Reviewing a minibinder against a Collinsella flavodoxin domain

This site asked a binder to cover a largely nonpolar helical face, accommodate the arginines and lysines along its rim, and fit against neighboring loops. The target was a flavodoxin domain-containing protein from Candidatus Collinsella stercoripullorum. All structures and binding effects described here were computed, and none was measured.

Target sequence: MNDTLVVYESKYGGTVTYIDLLARSLPFDVMRLRELKRQRSLPHRTVVLASGVYAGRIAAAAALAKHADLLAGKRVLVLAVGASEPGEEVERQLREANLAPDHLDVPLFYARGAYDEGSFKLPDRIACRALRAVVRGKDPSELDPGMRALASVTGSRADWTDPRYLDPLIRALRG

Starting binder, with 63 residues and four helices: MEEEYKEFRRKLLEYAKEGRELTEKEFEELFSLISDEKAFEEYMKKYGKNDDNMLDYMMRFFR

Folding the sequences together gives this model.
């Protein structure tokens, strides 16, 4: 039994990739997000909620409200995996969208994942391909970080995965 | 494609008028209206790039 639990959800595998990378640095137990509803209690003192960004939402962060009793008294951290270039504005927007006022002190860490249209389910592929075609024709000065990420994909895939994105989270977990 | 695009746009703008984010289910239902990905992509390339409100709203779902 490890002191840290990683609770995760991974739609296209990007979050699983980072969980595997994190395991190289420290021990932890792993649980899928949907399994939290089956738990009466958690023995862990630290919980990392990890998932991809979809529609501005970090699915695992919903546990802060939905499973507040399980998480009470624990140190909770959030890991978001997304395509946009990291920066203060992207991270601020994610915190605002996903952390209620009583959770504003929950640390949120951001890692860039990958983009692979061939792996997308049909609705996501249609949306992403259409948006990419549009943003690639826009003036570069008009692009926000998400548009820049889409515009930068020259084929049908890109992989921005970098284990160094985990350094702040690893420092927080070790501290 | 033109008719599918009009219906898609109409429904998207209805959601935008409500001032809220689409749920994942609503997003999937919206894009289920599109029968031809490539044709939709080309239509968006020609006609979507000048519709900043629609583009801003759609970009909320990119990750």
């Amino acid at each position: 039994m490890n002191d840290t639990l990683v609770v995760y959800e991974s739609k296209y595998g990007g979050t699983v990739t980072y969980i595997d990378l994190l395991a190289r640095s420290l021990p932890f137990d792993v649980m899928r997000l949907r399994e939290l509803k089956r738990q009466r209690s958690l023995p862990h003192r630290t919980v990392v909620l990890a998932s991809g960004v979809y529609a501005g939402r970090i699915a695992a962060a919903a546990a802060l409200a939905k499973h507040a009793d399980l998480l009470a008294g624990k140190r909770v951290l959030v890991l978001a995996v997304g395509a946009s270039e990291p920066g203060e504005e992207v991270e601020r927007q994610l915190r605002e969208a996903n952390l209620a006022p009583d959770h504003l002190d929950v640390p949120l860490f951001y890692a860039r994942g990958a983009y692979d249209e061939g792996s997308f389910k049909l609705p996501d592929r249609i949306a992403c391909r259409a948006l990419r075609a549009v943003v690639r024709g826009k003036d570069p000065s008009e692009l926000d970080p998400g548009m820049r990420a889409l515009a930068s994909v020259t084929g049908s895939r890109a992989d921005w995965t970098d284990p160094r994105y985990l350094d702040p989270l690893i420092r927080a977990l070790r501290g | 494609m033109e008719e599918e695009y009009k219906e898609f746009r109409r429904k998207l703008l209805e959601y935008a008028k409500e001032g809220r984010e689409l749920t994942e289910k609503e997003f999937e239902e919206l894009f289920s209206l599109i029968s031809d990905e490539k044709a939709f992509e080309e239509y968006m390339k020609k006609y979507g790039k000048n519709d900043d409100n629609m583009l801003d709203y759609m970009m909320r779902f990119f990750r």

Each round made two swaps in the parent, the best binder up to that point, so neither swap's effect was isolated.

Round 1 put leucine in place of Phe40 and valine in place of Met44, in the binder's third helix. Together the old residues covered target Ile126, Ala130 and Val134. The variant was predicted to underperform the parent badly. No reliable pose emerged, possibly because two smaller side chains left this nonpolar strip poorly covered.

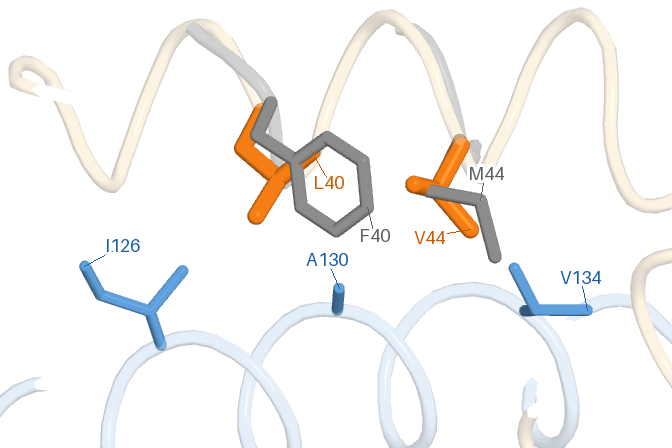
Leucine in place of Phe40 and valine in place of Met44, with old side chains gray, new ones orange, and target Ile126, Ala130 and Val134 blue. Here and below, any dashes link polar atoms that lie close in one sampled model; the description keeps to bonds found in a majority of the models.

Round 2 tried isoleucine in place of Met59, which touched target Leu131, Gly146, Met147 and Leu150, and tyrosine in place of Arg63, which grazed target Val53, Gly82 and Ser84. On this prediction, binding would be weaker. Ile59 kept only target Met147, while Tyr63 settled against target Gly146 and Met147. Binder Phe62 left target Ala83 and Tyr115. Isoleucine probably lacked methionine's reach.

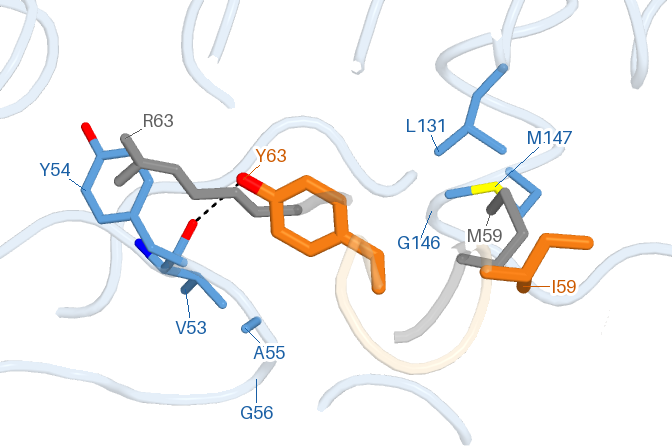
Isoleucine in place of Met59 and tyrosine in place of Arg63, with target Leu131, Gly146 and Met147.

Round 3 introduced phenylalanine in place of Glu41 and tyrosine in place of Asp52. These acids had formed salt bridges with target Arg129 and Lys138, respectively. The swaps were expected to leave a far weaker binder. It could not be placed confidently, which suggested that aromatic rings were poor substitutes for charge along the basic rim.

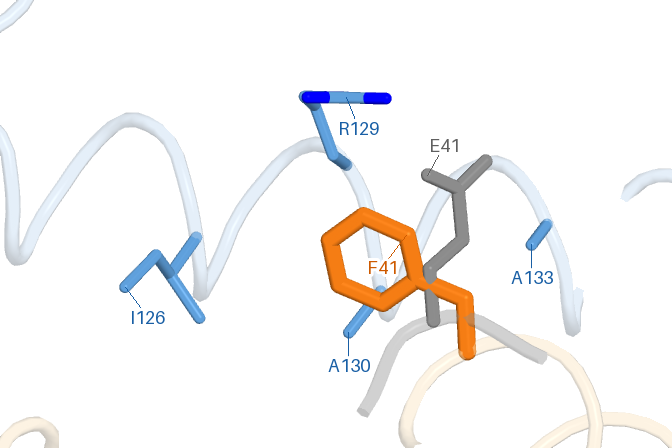
Phenylalanine in place of Glu41, with target Arg129 and Ala133.

Round 4 used aspartate in place of Glu41, which met target Arg129 and Ala133, and serine in place of Met44, which lay on target Ala130 and Val134. Calculations indicated that the pair strongly disfavored complex formation. The pose was uncertain. Aspartate preserved the charge, so shorter reach or serine's loss of nonpolar surface may have mattered.

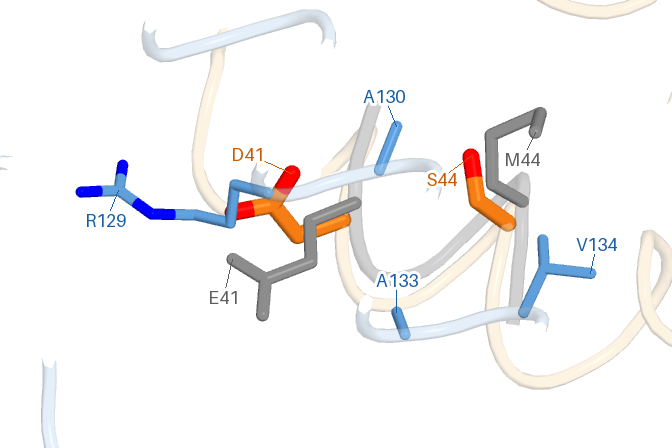
Aspartate in place of Glu41 and serine in place of Met44, with target Arg129, Ala130 and Val134.

Round 5 placed arginine in place of Glu28, which touched target Pro123, and histidine in place of Arg60, whose backbone hydrogen-bonded to that of target Gly56. Predicted binding dropped sharply. There was no dependable pose to explain it, although reversing a negative charge near a basic helix was one plausible cause.

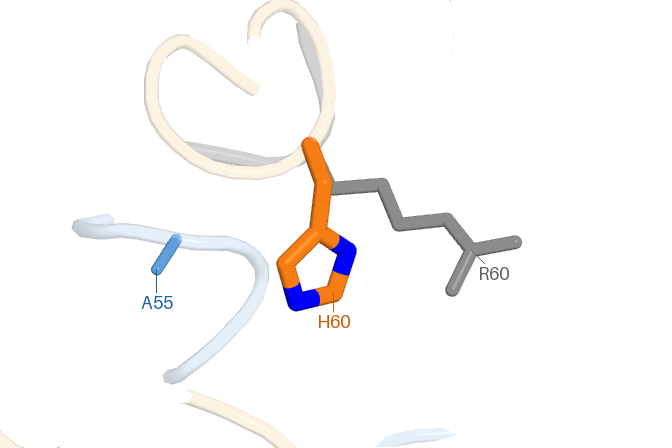
Histidine in place of Arg60, with target Ala55.

Round 6 put alanine in place of Phe27, which rested on target Pro123 and Ala127, and leucine in place of Met58, which touched target Leu131. The modelled interface was better than the parent's, and this design became the new parent. The binder shifted: Ala27 met target Leu122 and Pro123, Leu58 spanned target Ala127, Ala130 and Leu131, and binder Phe8 reached target Ile126 and Ala130. Removing the ring from the second helix may have let the bundle settle more favorably, with leucine broadening the fourth helix's contact.

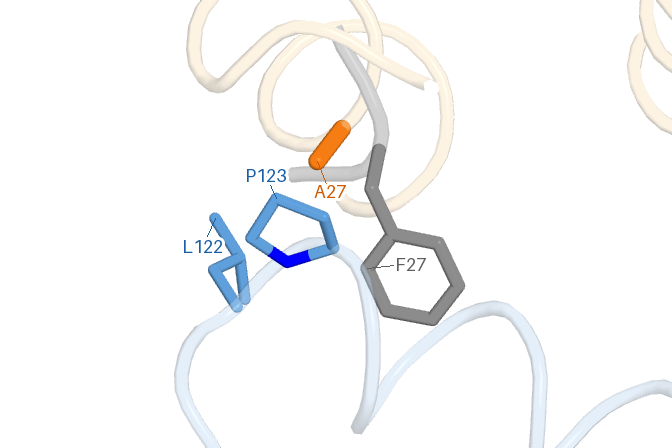
Alanine in place of Phe27, with target Leu122 and Pro123.

Round 7 tried tyrosine in place of Ala27, beside target Leu122 and Pro123, and histidine in place of Phe62, which sat among target Ala83, Tyr115, Leu131, Gly146 and Leu150. With both installed, the binder was predicted to fall far short of its new parent. The pose moved, Tyr27 hydrogen-bonded to target Asp124, and His62 lay against target Ala127, Cys128 and Leu131. Restored bulk may have displaced the binder, and polar histidine probably suited the hydrophobic pocket less well.

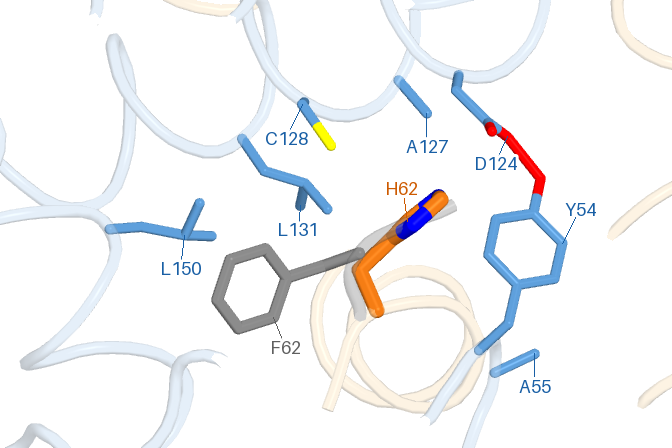
Histidine in place of Phe62, with target Ala127, Cys128, Leu131 and Leu150.

Round 8 brought arginine in place of Glu24, next to target Pro123, and asparagine in place of Lys45, which touched target Arg136 and Gly137. By this calculation, binding would be much weaker. No convincing pose resulted. Added positive charge near target Lys121, or asparagine's lower helix propensity, could have contributed.

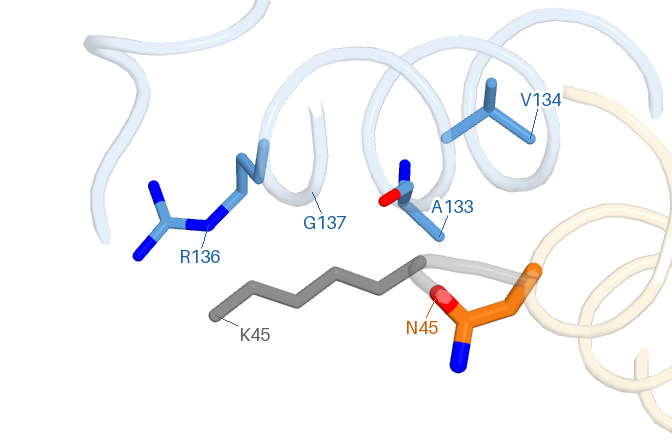
Asparagine in place of Lys45, with target Arg136 and Gly137.

Round 9 set valine in place of both Glu41, then touching target Ala133, and Leu58, which covered target Ala127, Ala130 and Leu131. The expected result was a far poorer binder. Its placement was unresolved. Valine is short and branches next to the backbone, so it may have compromised both packing and helix stability.

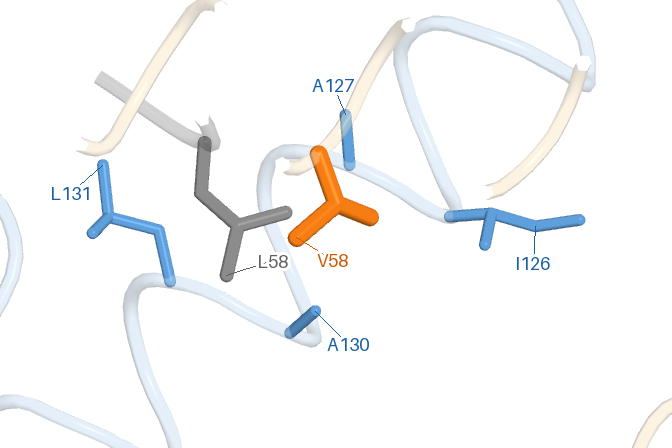
Valine in place of Leu58, with target Ala127, Ala130 and Leu131.

Round 10 combined proline in place of Lys49, a loop residue with a backbone hydrogen bond to target Lys138, with isoleucine in place of Leu55, which touched target Lys138 and Met147. Modelling indicated that these swaps disfavored the complex. Both new residues met target Val134, but the contacts with Lys138 and Met147 disappeared, a likely source of the penalty.

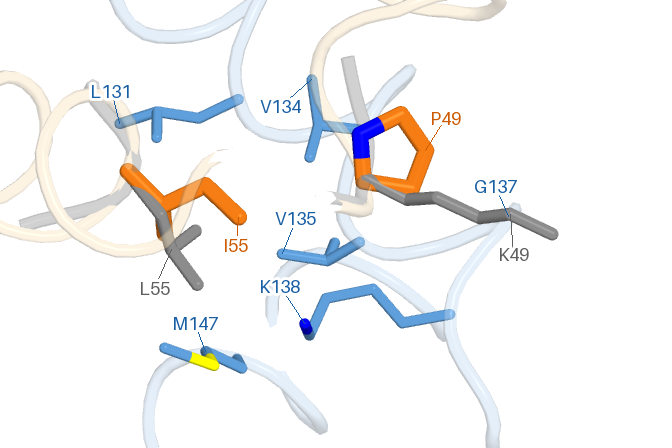
Proline in place of Lys49 and isoleucine in place of Leu55, with target Val134, Lys138 and Met147.

Round 11 tested valine in place of Glu24, by target Pro123, and proline in place of Lys45, by target Arg136 and Gly137. Computed binding fell steeply. No trustworthy pose remained. Proline lacks the backbone hydrogen that helices use for bonding and may have distorted the binder's third helix.

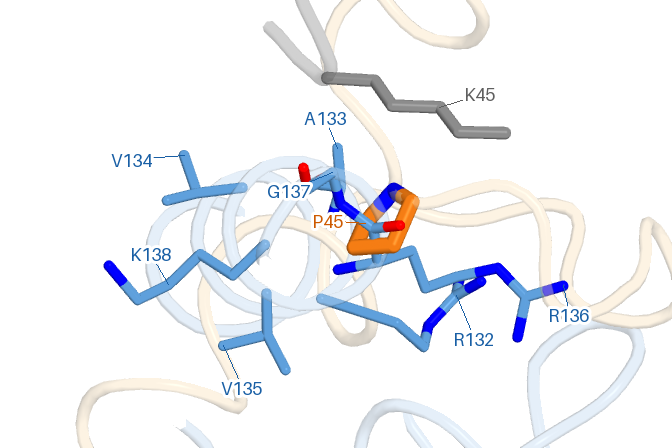
Proline in place of Lys45, with target Ala133, Arg136 and Gly137.

Round 12 put phenylalanine in place of Leu22, a loop residue touching target Pro123, and isoleucine in place of Leu58, over target Ala127, Ala130 and Leu131. The predicted interface was far worse than the parent's. Its contacts could not be established. Isoleucine matches leucine in size, so its branching, or the added ring in the loop, may have been responsible.

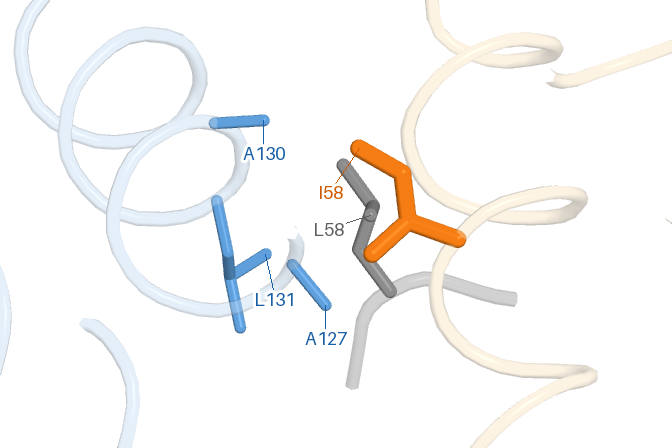
Isoleucine in place of Leu58, with target Ala127, Ala130 and Leu131.

Round 13 paired tyrosine in place of Asp52, now only brushing target Lys138, with isoleucine in place of Arg63, which lay on target Tyr54 and shared a backbone hydrogen bond with target Ala83. The variant trailed the parent by a wide margin in the prediction. Tyr52 remained peripheral, while Ile63 moved to target Leu150 in a shifted pose. A greasy terminus may have drawn the tail away from the target's loops.

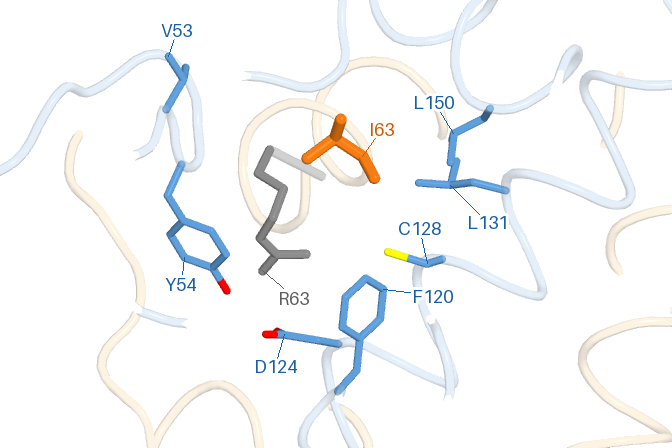
Isoleucine in place of Arg63, with target Tyr54, Leu131 and Leu150.

Round 14 used glutamine in place of Glu28, against target Leu122, and phenylalanine in place of Met59, against target Leu131 and Met147. As modelled, the pair would weaken binding greatly. The binder found no clear pose. A rigid ring perhaps fitted poorly where flexible methionine had lain, though the lost charge could also have counted.

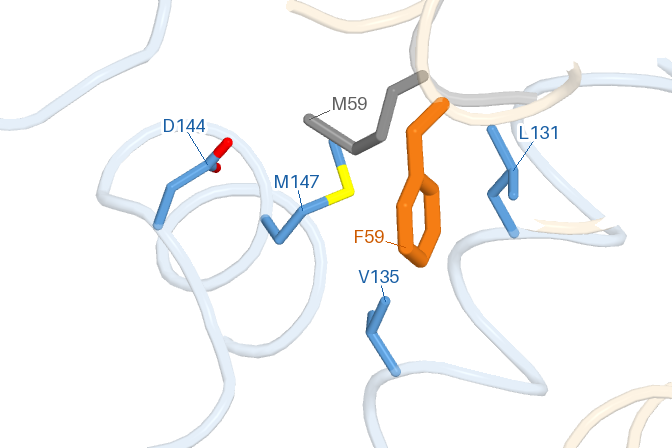
Phenylalanine in place of Met59, with target Leu131 and Met147.

Round 15 introduced arginine in place of Phe8, which reached target Ile126 and Ala130 from the first helix, and leucine in place of Glu24, beside target Pro123. These swaps were predicted to yield a much weaker binder. No credible pose was obtained. Charge against a nonpolar patch was a possible cost, as was removing the acid.

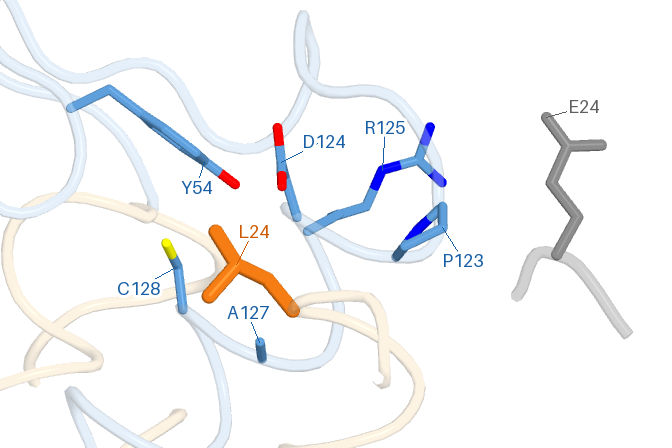
Leucine in place of Glu24, with target Tyr54, Pro123 and Asp124.

Round 16 tried leucine in place of Met44, which touched target Val134, and glutamine in place of Arg63, which met target Tyr54 and Ala83. Calculations indicated that the pair favored complex formation, and both swaps were kept. Leu44 covered target Ala130 as well as Val134. Gln63 lay against target Tyr54 and Gly82 and hydrogen-bonded to the backbone of target Val81. Broader packing and this polar anchor plausibly outweighed the loss of binder Phe8's contacts.

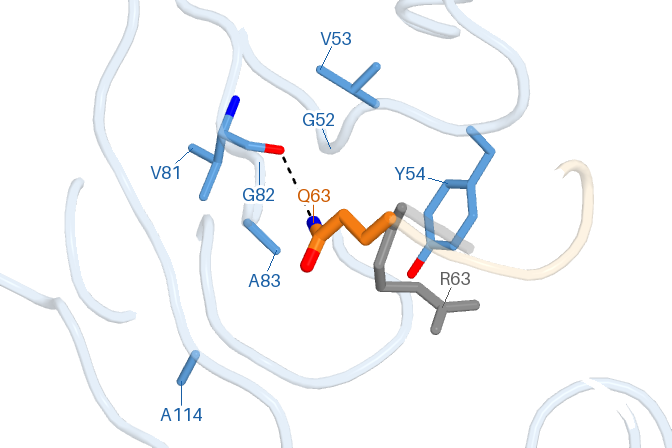
Glutamine in place of Arg63, with target Tyr54, Val81 and Gly82.

The round 16 design was the best overall, with a confidently modelled interface and far better predicted binding than the start. It carried alanine in place of Phe27, leucine in place of both Met44 and Met58, and glutamine in place of Arg63.

Final binder: MEEEYKEFRRKLLEYAKEGRELTEKEAEELFSLISDEKAFEEYLKKYGKNDDNMLDYLMRFFQ

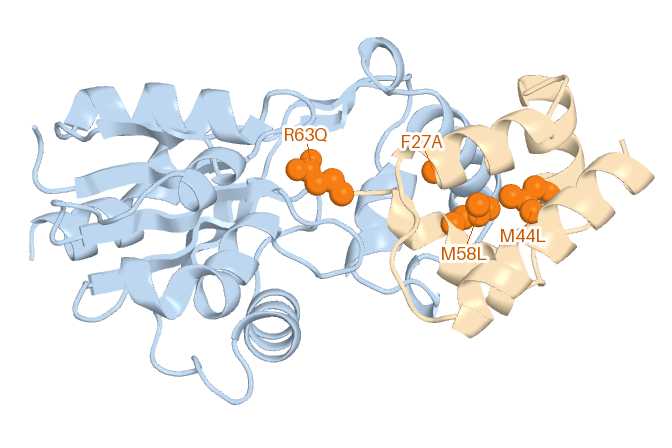
The final complex, with the target pale blue, the binder pale orange, and side chains that differ from the start as orange spheres.

The predictions favored a nonpolar binder face, with Phe31, Ile34, Phe40, Leu44, Leu55, Leu58 and Phe61 covering the target helix from Pro123 to Val134. Flexible Met59 reached target Met147, and aromatic Phe62 occupied the pocket by target Tyr115 and Leu150. The preferred binder also had a small residue at 27, a hydrogen-bonding amide at 63, and acids along the rim: Glu24 near target Lys121, Glu37 near target Arg125 and Arg129, and Glu41 against target Arg129.

Although every inference rested on paired swaps, the predictions argued against replacing binder Glu24, Glu28 or Glu41, using valine or isoleucine where they were tried at 44, 55, 58 and 59, putting proline at 45 or 49, making position 62 polar, or ending the chain with a bulky hydrophobic residue.